The target, acetolactate synthase from Paracoccaceae (possibly just one domain), has this sequence: MAVPSGQAVSLQDVIWNVPGPEGMTLRFRFLAPGIAPGGGVDFDTASADMQHLCDSFALPRIAAQGPHPEQVIISMSDVAVAFGEAAPEATQYFEAFRIEDGACIWEIY

The starting design is an 80-residue minibinder: NNLKAKTEFERRVVEEIIELLREFKKKEGQDEREFIKLAIRKKMKEIFSIEDVIKFHKQLAKVFVSGNPDELIEVFKEIL

A model of the two together, with the target as the first chain:
Amino acid sequence: MAVPSGQAVSLQDVIWNVPGPEGMTLRFRFLAPGIAPGGGVDFDTASADMQHLCDSFALPRIAAQGPHPEQVIISMSDVAVAFGEAAPEATQYFEAFRIEDGACIWEIY
Amino acid sequence: NNLKAKTEFERRVVEEIIELLREFKKKEGQDEREFIKLAIRKKMKEIFSIEDVIKFHKQLAKVFVSGNPDELIEVFKEIL
Repeated sequence: MAVPSGQAVSLQDVIWNVPGPEGMTLRFRFLAPGIAPGGGVDFDTASADMQHLCDSFALPRIAAQGPHPEQVIISMSDVAVAFGEAAPEATQYFEAFRIEDGACIWEIY
Repeated sequence: NNLKAKTEFERRVVEEIIELLREFKKKEGQDEREFIKLAIRKKMKEIFSIEDVIKFHKQLAKVFVSGNPDELIEVFKEIL
């Protein structure tokens, strides 16, 4: 799927109803080989791509389902990692968003 | 970093952030580490400006890649 950086991104899975400190989360987990060390995609670039994935991929799928989660988690991993498992050799980024007025708001704000 | 905690509330929040960073060091699962990152960000937003929260968030992202929070723990200890 297309992201601002042009890196390769694919959906690994979606995890529903995971507790977080701000409430229940919906997690869209992506594979992005380009975030690996030496792959050319740094944290700031990956963060912009994750914002786009929330707005373009996650939000339309949530909007079709009625009540939305308290947070949307967008994550990237350079290799597939089973949810809940340790993967010290994988490069992983994630960001949390809330939904306001039909948009994903990065939870740093 | 010239930040200092000025009130008992601010010091308590900084102490909680340090404890969460220590808990991160003990956790290995993606879900547990993600929970801790989000909890730390929530605490930072209680007492720091948005500019400082963004700066710390970038440092925290490096900790999650490296697995070692010790340098960031020392940063928060200096804020106490």

The site spans target strands bearing R27, I73, F94, E95 and W106, loops around P21, F83 and I108, and the helical residues F43 and D44. The binder meets it with helices 2 and 3. All structures and binding outcomes here are computed, and none has been measured. Each round mutates the running best, initially the starting design, and is compared with it.

## Round 1: positions 30, 45 and 64

Problem. How does the binder fare with Q30H and K45D in helix 2 and F64E in helix 3?

Solution. Predicted affinity falls sharply. Originally, Q30 hydrogen-bonds to target R29 and Q92, K45 bonds to the backbone of target E107 and Y109, and F64 rests on target F94. The variant cannot be placed reliably, so its contacts are unknown. Acids plausibly suit neither backbone carbonyls nor an aromatic surface.

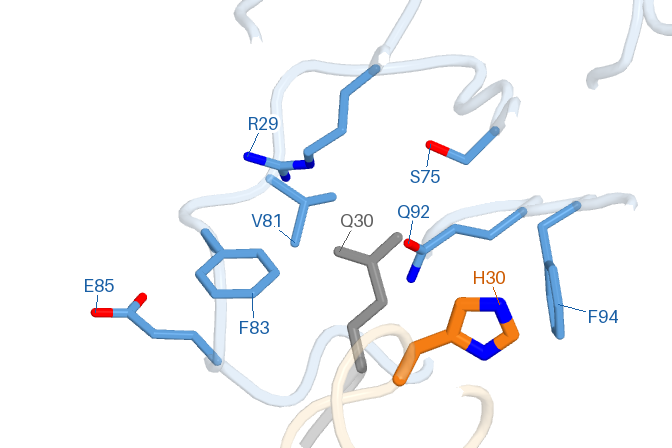
Q30H near target R29, Q92 and F94, with the old side chain gray, the new one orange and target residues blue. Throughout, dashed lines are the polar contacts of just the one model drawn; some don't hold up in repeat predictions, and the text doesn't count them.

## Round 2: positions 50 and 58

Problem. What follows from I50V and K58M in helix 3?

Solution. The variant ranks worse. I50 lies against target I108 and Y109, while K58 touches target F43 and forms a salt bridge with D44. No dependable pose emerges, but valine has less reach and methionine has no charge, so either could cost contact.

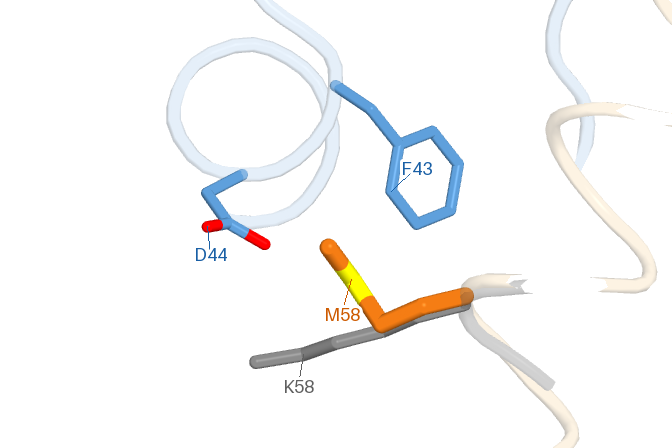
K58M beside target F43 and D44.

## Round 3: positions 54 and 61

Problem. Are I54M and A61L, also in helix 3, expected to help or hurt?

Solution. They are expected to hurt badly. I54 meets target I108, and the small A61 sits against target F43. Leucine may crowd that ring, though the new binding geometry is too uncertain to tell.

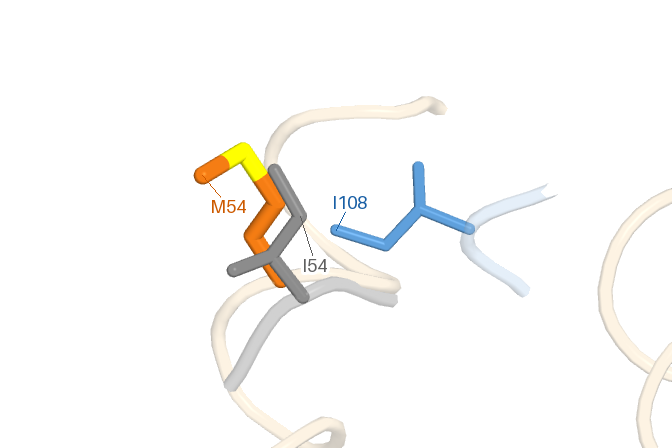
I54M with target I108.

## Round 4: positions 29 and 37

Problem. What do G29S, in the loop before helix 2, and K37R, within that helix, do?

Solution. Predicted affinity rises. Where glycine only grazes the target, serine settles against target G84. R37 keeps lysine's contacts with target F94 and E95 and adds a salt bridge to E107, perhaps through its longer reach. Binder R41 also switches its salt bridging from target E95 to E22 and E107. Credit cannot be divided, and both mutations enter the running best.

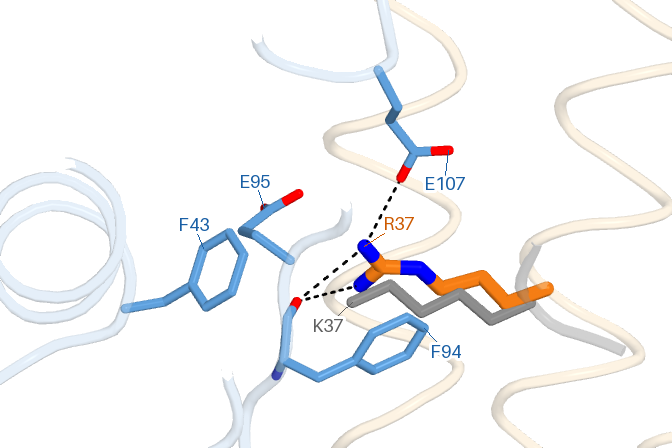
K37R among target F94, E95 and E107.

## Round 5: positions 39 and 57

Problem. How does A39L in helix 2 with H57V in helix 3 compare?

Solution. This pair ranks worse. Leucine touches target P21, as alanine does. Valine retains histidine's contact with target W106 and I108 but cannot hydrogen-bond to target E95. Leaving that acid without histidine is a plausible cost, although polar contacts in helix 2 also rearrange.

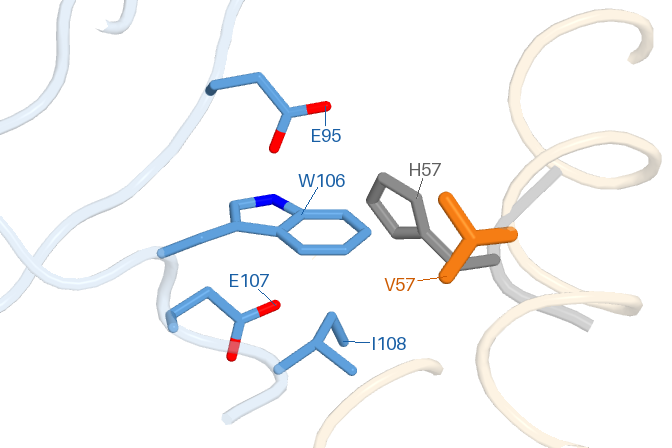
H57V near target E95, W106 and I108.

## Round 6: positions 35, 45 and 64

Problem. Where do F35M and K45L in helix 2, plus F64K in helix 3, leave the design?

Solution. Predicted affinity is lower. The binder shifts, and M35 lies against target R27 instead of G20 and P21. L45 cannot make lysine's hydrogen bonds to the target backbone, and K64 gives up the contact with target F94. Neither finds a lasting replacement, so several losses may contribute.

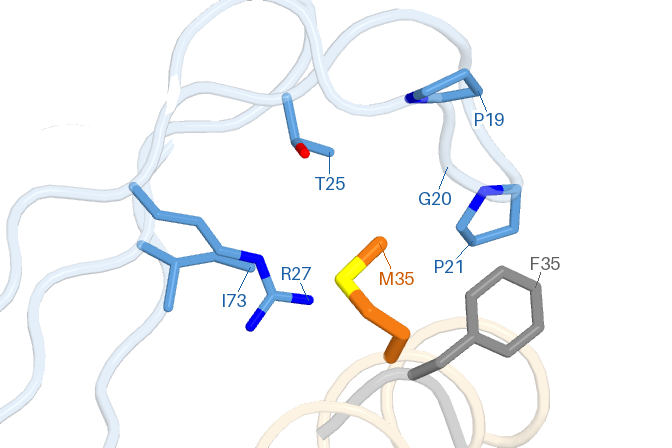
F35M with target G20, P21 and R27.

## Round 7: positions 45, 54 and 57

Problem. What happens with K45R in helix 2 and I54L and H57F in helix 3?

Solution. The design ranks far worse. The original residues all meet the target's tail, W106 to Y109, and the variant has no trustworthy placement. K45R and I54L preserve chemical character, whereas phenylalanine cannot form H57's bond to target E95. That echoes round 5 without isolating the cause.

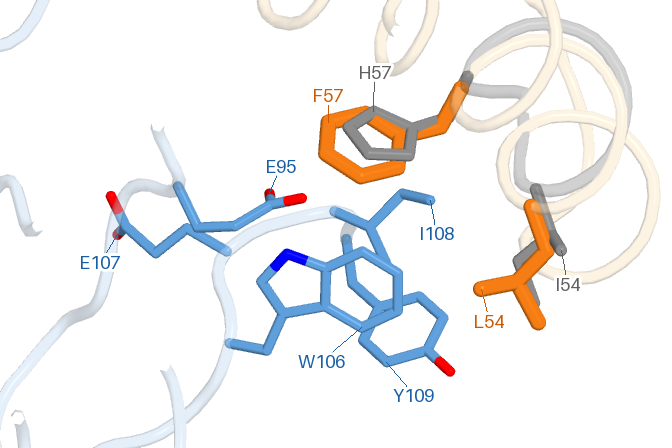
H57F and I54L beside target E95, W106 and I108.

## Round 8: positions 39, 41 and 45

Problem. How does helix 2 respond to A39L, R41I and K45E?

Solution. Predicted affinity drops steeply. L39 still touches target P21. I41 keeps contact with target I108 but loses arginine's packing on E107 and its salt bridges to E22 and E107. E45 only brushes the target, giving up lysine's backbone bonds. Removing positive charges while adding an acid near target E107 is probably unfavorable, even though lysine has a like-charged neighbor in target R98.

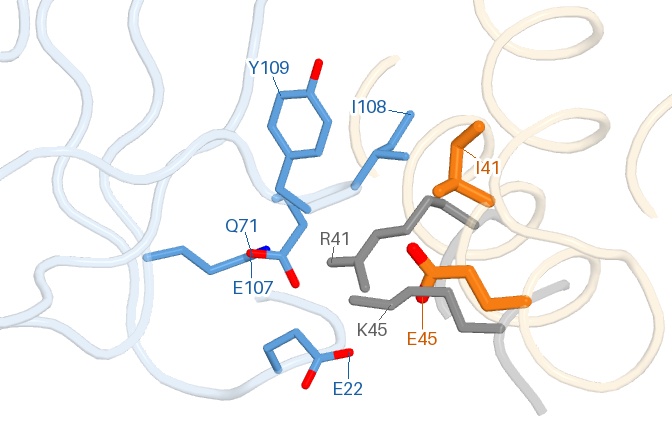
R41I and K45E near target E22, E107 and I108.

## Round 9: positions 34 and 35

Problem. What is the effect of E34V and F35R, neighbors in helix 2?

Solution. Predicted affinity is about the same. V34 trades a salt bridge with target R27 for packing against it, and still touches target F94. R35 leaves target G20 and P21 and bonds to the P19 backbone, close to the positive R27. Binder D31 now pairs with that arginine, while binder R37 and R41 lose salt bridges. Gains and losses may cancel, and the running best stands.

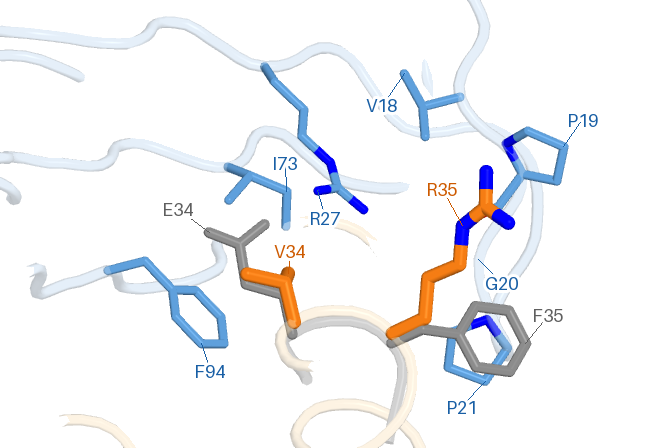
F35R and E34V among target P19, P21, R27 and F94.

## Round 10: positions 31 and 38

Problem. Do D31S and L38K in helix 2 change the ranking?

Solution. The variant ranks worse. In the running best, D31 lies against target F83, and L38 against target P21 and F94. The binder now adopts a different pose in which neither new residue keeps a steady contact. A charged lysine probably fits leucine's nonpolar surroundings poorly, though serine may contribute.

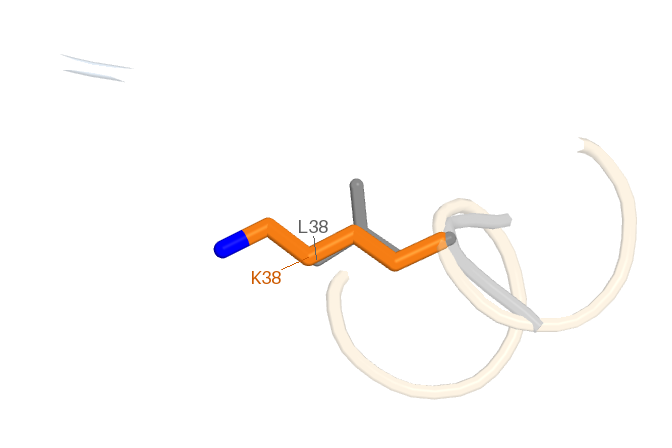
L38K, with the earlier binder laid onto the variant's pose.

## Round 11: positions 29, 34 and 57

Problem. What comes of S29D in the loop, E34M in helix 2 and H57K in helix 3?

Solution. Together they are expected to hurt greatly. The original residues touch target G84, pair with target R27 and bond to target E95, respectively. The new arrangement is unresolved. Lysine could in principle pair with that acid, but may not match how histidine's ring fits against target W106 and I108.

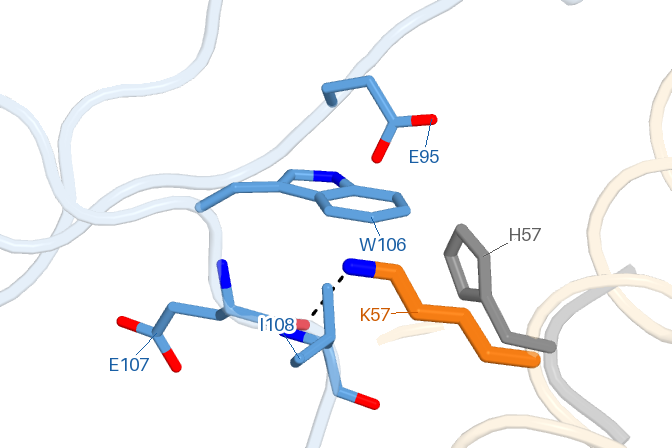
H57K with target E95, W106 and I108.

## Round 12: positions 29, 38 and 53

Problem. How do S29H in the loop, L38W in helix 2 and V53W in helix 3 fare?

Solution. Predicted affinity is much lower. Each puts a larger ring where a smaller side chain already meets the target: S29 at target G84, L38 at P21 and F94, and V53 at I108. Crowding is a reasonable guess, but no credible pose confirms it.

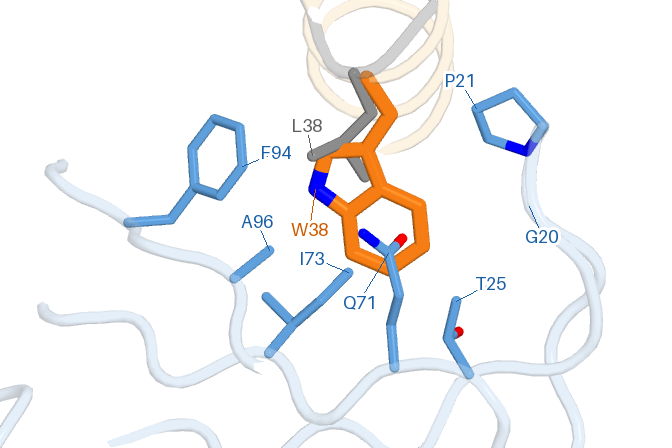
L38W near target P21, I73 and F94, with the variant laid onto the earlier design's pose.

## Round 13: positions 30 and 38

Problem. What about Q30H with L38A in helix 2?

Solution. The ranking is essentially unchanged. Histidine loses glutamine's hydrogen bond to target Q92, and alanine keeps target P21 but no longer reaches F94. A new salt bridge from binder K42 to target E22 may compensate. Position 38 seems to tolerate shrinking, and Q30H looks a less likely culprit for round 1. Neither mutation is kept.

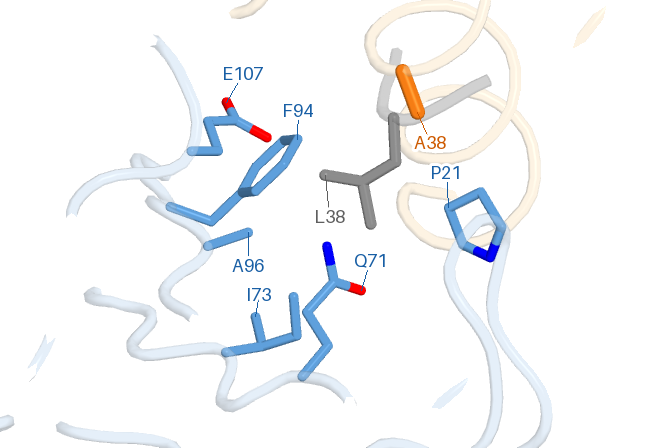
L38A beside target P21, I73 and F94.

## Round 14: positions 30, 34 and 41

Problem. What results from Q30S, E34M and R41M along helix 2?

Solution. Predicted affinity rises substantially. S30 preserves the hydrogen bond to target Q92 with a smaller side chain. M34 gives up its salt bridge to lie across target R27, I73 and F94, while binder D31 pairs with R27 and bonds to the target G84 backbone. M41 sheds arginine's salt bridges but stays against target E107 and I108, whereas isoleucine in round 8 holds only I108.

Flexible nonpolar chains plausibly cover these surfaces well without the cost of burying charge. No single mutation can be credited, and E34M also appears in round 11, with different partners and the opposite outcome. All three join the running best.

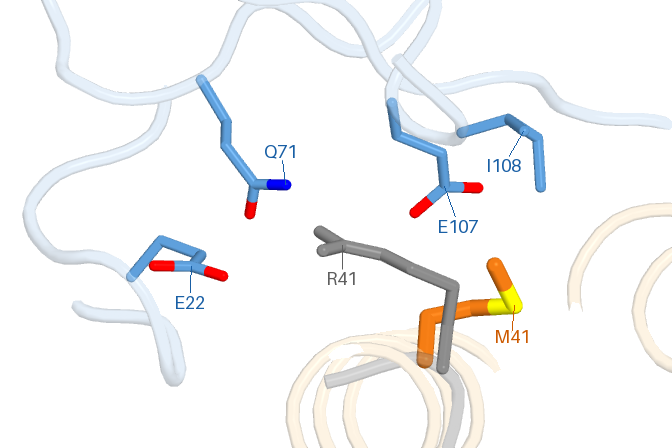
R41M near target E22, E107 and I108.

## Round 15: positions 37 and 58

Problem. How do R37L in helix 2 and K58R in helix 3 compare with the running best?

Solution. The pair ranks better. L37 loses the salt bridge to target E107 but stays on target F94, and R58 maintains the pairing with target D44. Binder L38 gains target I73, binder I54 gains target W106, and the S30 backbone bonds to that of target E85. Leucine may complete a nonpolar patch with binder M34 and L38, though arginine could contribute too. Both mutations are carried forward.

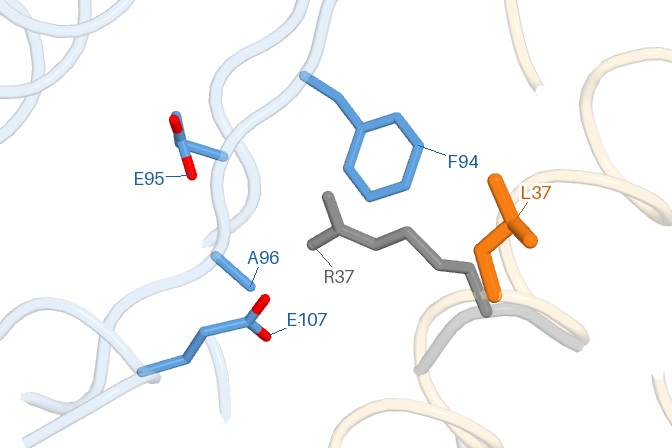
R37L with target F94, E95 and E107.

## Round 16: positions 38 and 54

Problem. What do L38K in helix 2 and I54R in helix 3 bring?

Solution. Predicted affinity falls a long way. L38 sits among target P21, I73 and F94, and I54 rests on target W106. With no reliable structure for the variant, the cause is inferred: both mutations put charge on nonpolar surfaces, consistent with round 10.

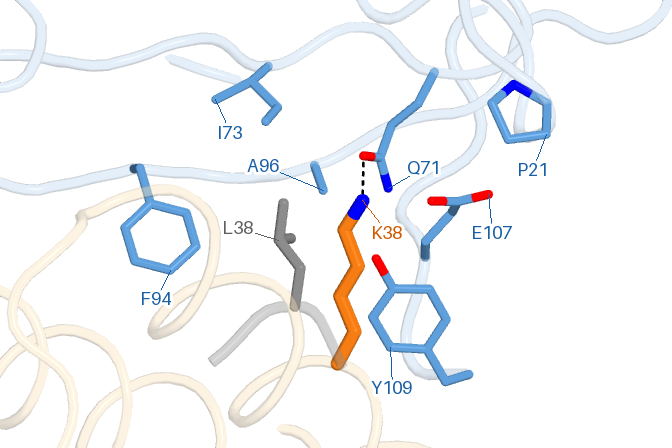
L38K among target P21, I73 and F94.

## Round 17: positions 31 and 42

Problem. Are D31V and K42Y in helix 2 expected to help or hurt?

Solution. They are expected to hurt severely. D31 pairs with target R27, touches F83 and bonds to the G84 backbone. K42 lies along target P21 and E22, bonding to the P21 backbone. The variant's position is uncertain, but valine cannot supply aspartate's polar contacts, and tyrosine may fit the loop poorly.

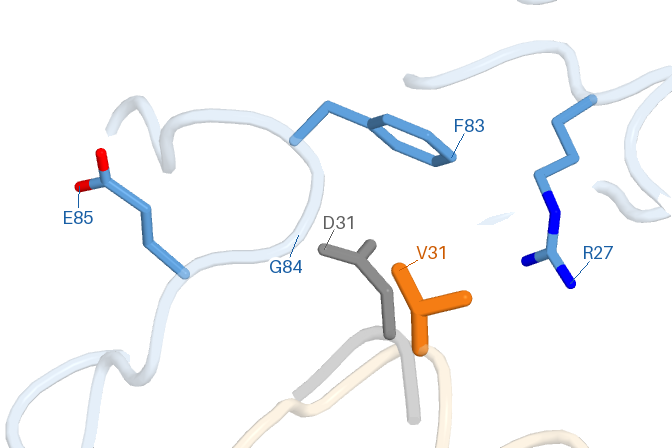
D31V near target R27, F83 and G84.

## Round 18: positions 24 and 77

Problem. What is the effect of F24Y in helix 1 and K77E in helix 4?

Solution. Predicted affinity holds steady. Neither position makes lasting contact with the target before or after, which probably explains the indifference. The running best stays.

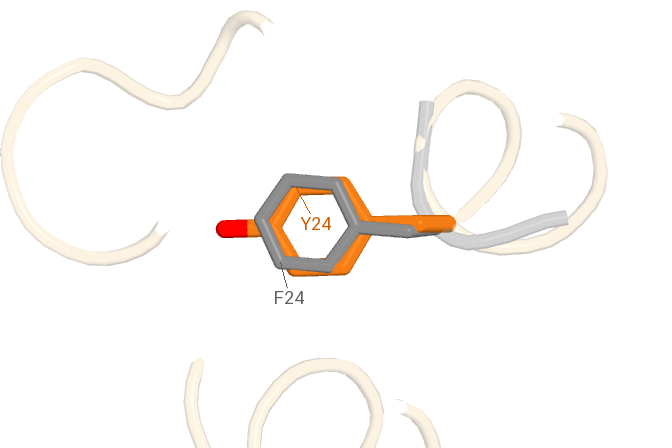
F24Y, with no target residue close enough to be drawn.

## What this target wants

The best design overall comes from round 15 and ranks far better than the start in the predictions, with a confidently modelled interface. It carries G29S, Q30S, E34M, K37L, R41M and K58R.

Its sequence is: NNLKAKTEFERRVVEEIIELLREFKKKESSDERMFILLAIMKKMKEIFSIEDVIKFHRQLAKVFVSGNPDELIEVFKEIL

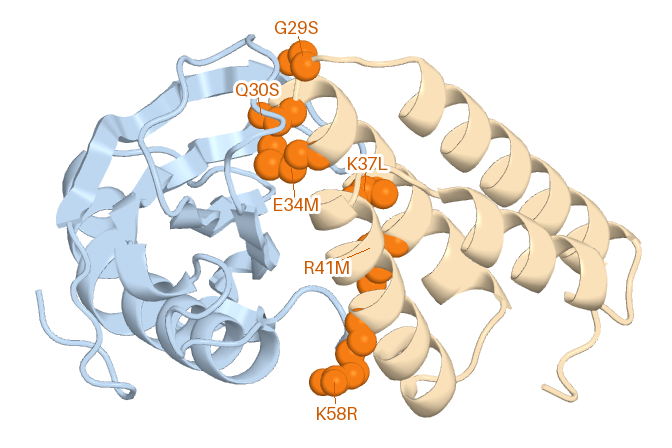
The whole final complex, with the target pale blue, the binder pale orange and side chains that differ from the start as orange spheres.

The predictions favor a nonpolar center on helix 2: binder M34, L37 and L38 over target F94 and its neighbors, and M41 against target E107 and I108. Binder F35 and A39 meet the target's V18 to P21 stretch. On helix 3, the favored design keeps aliphatic I50, V53 and I54 against the target's tail, a small A61 at target F43, and F64 and V65 on target Q92 to F94.

Around this center, the predictions favor specific polar partners: binder S30 for target Q92, D31 for target R27, K42 and K45 for the target backbone, H57 for target E95, and a positive residue at 58 for target D44.

Because mutations come in groups, these preferences remain inferences. The predictions argue against charge at binder positions 38, 54 and 64, acids at 45, tryptophan at 38 and 53, and replacing D31 or H57. Salt bridges at 34, 37 and 41 appear dispensable when suitable nonpolar side chains maintain the packing.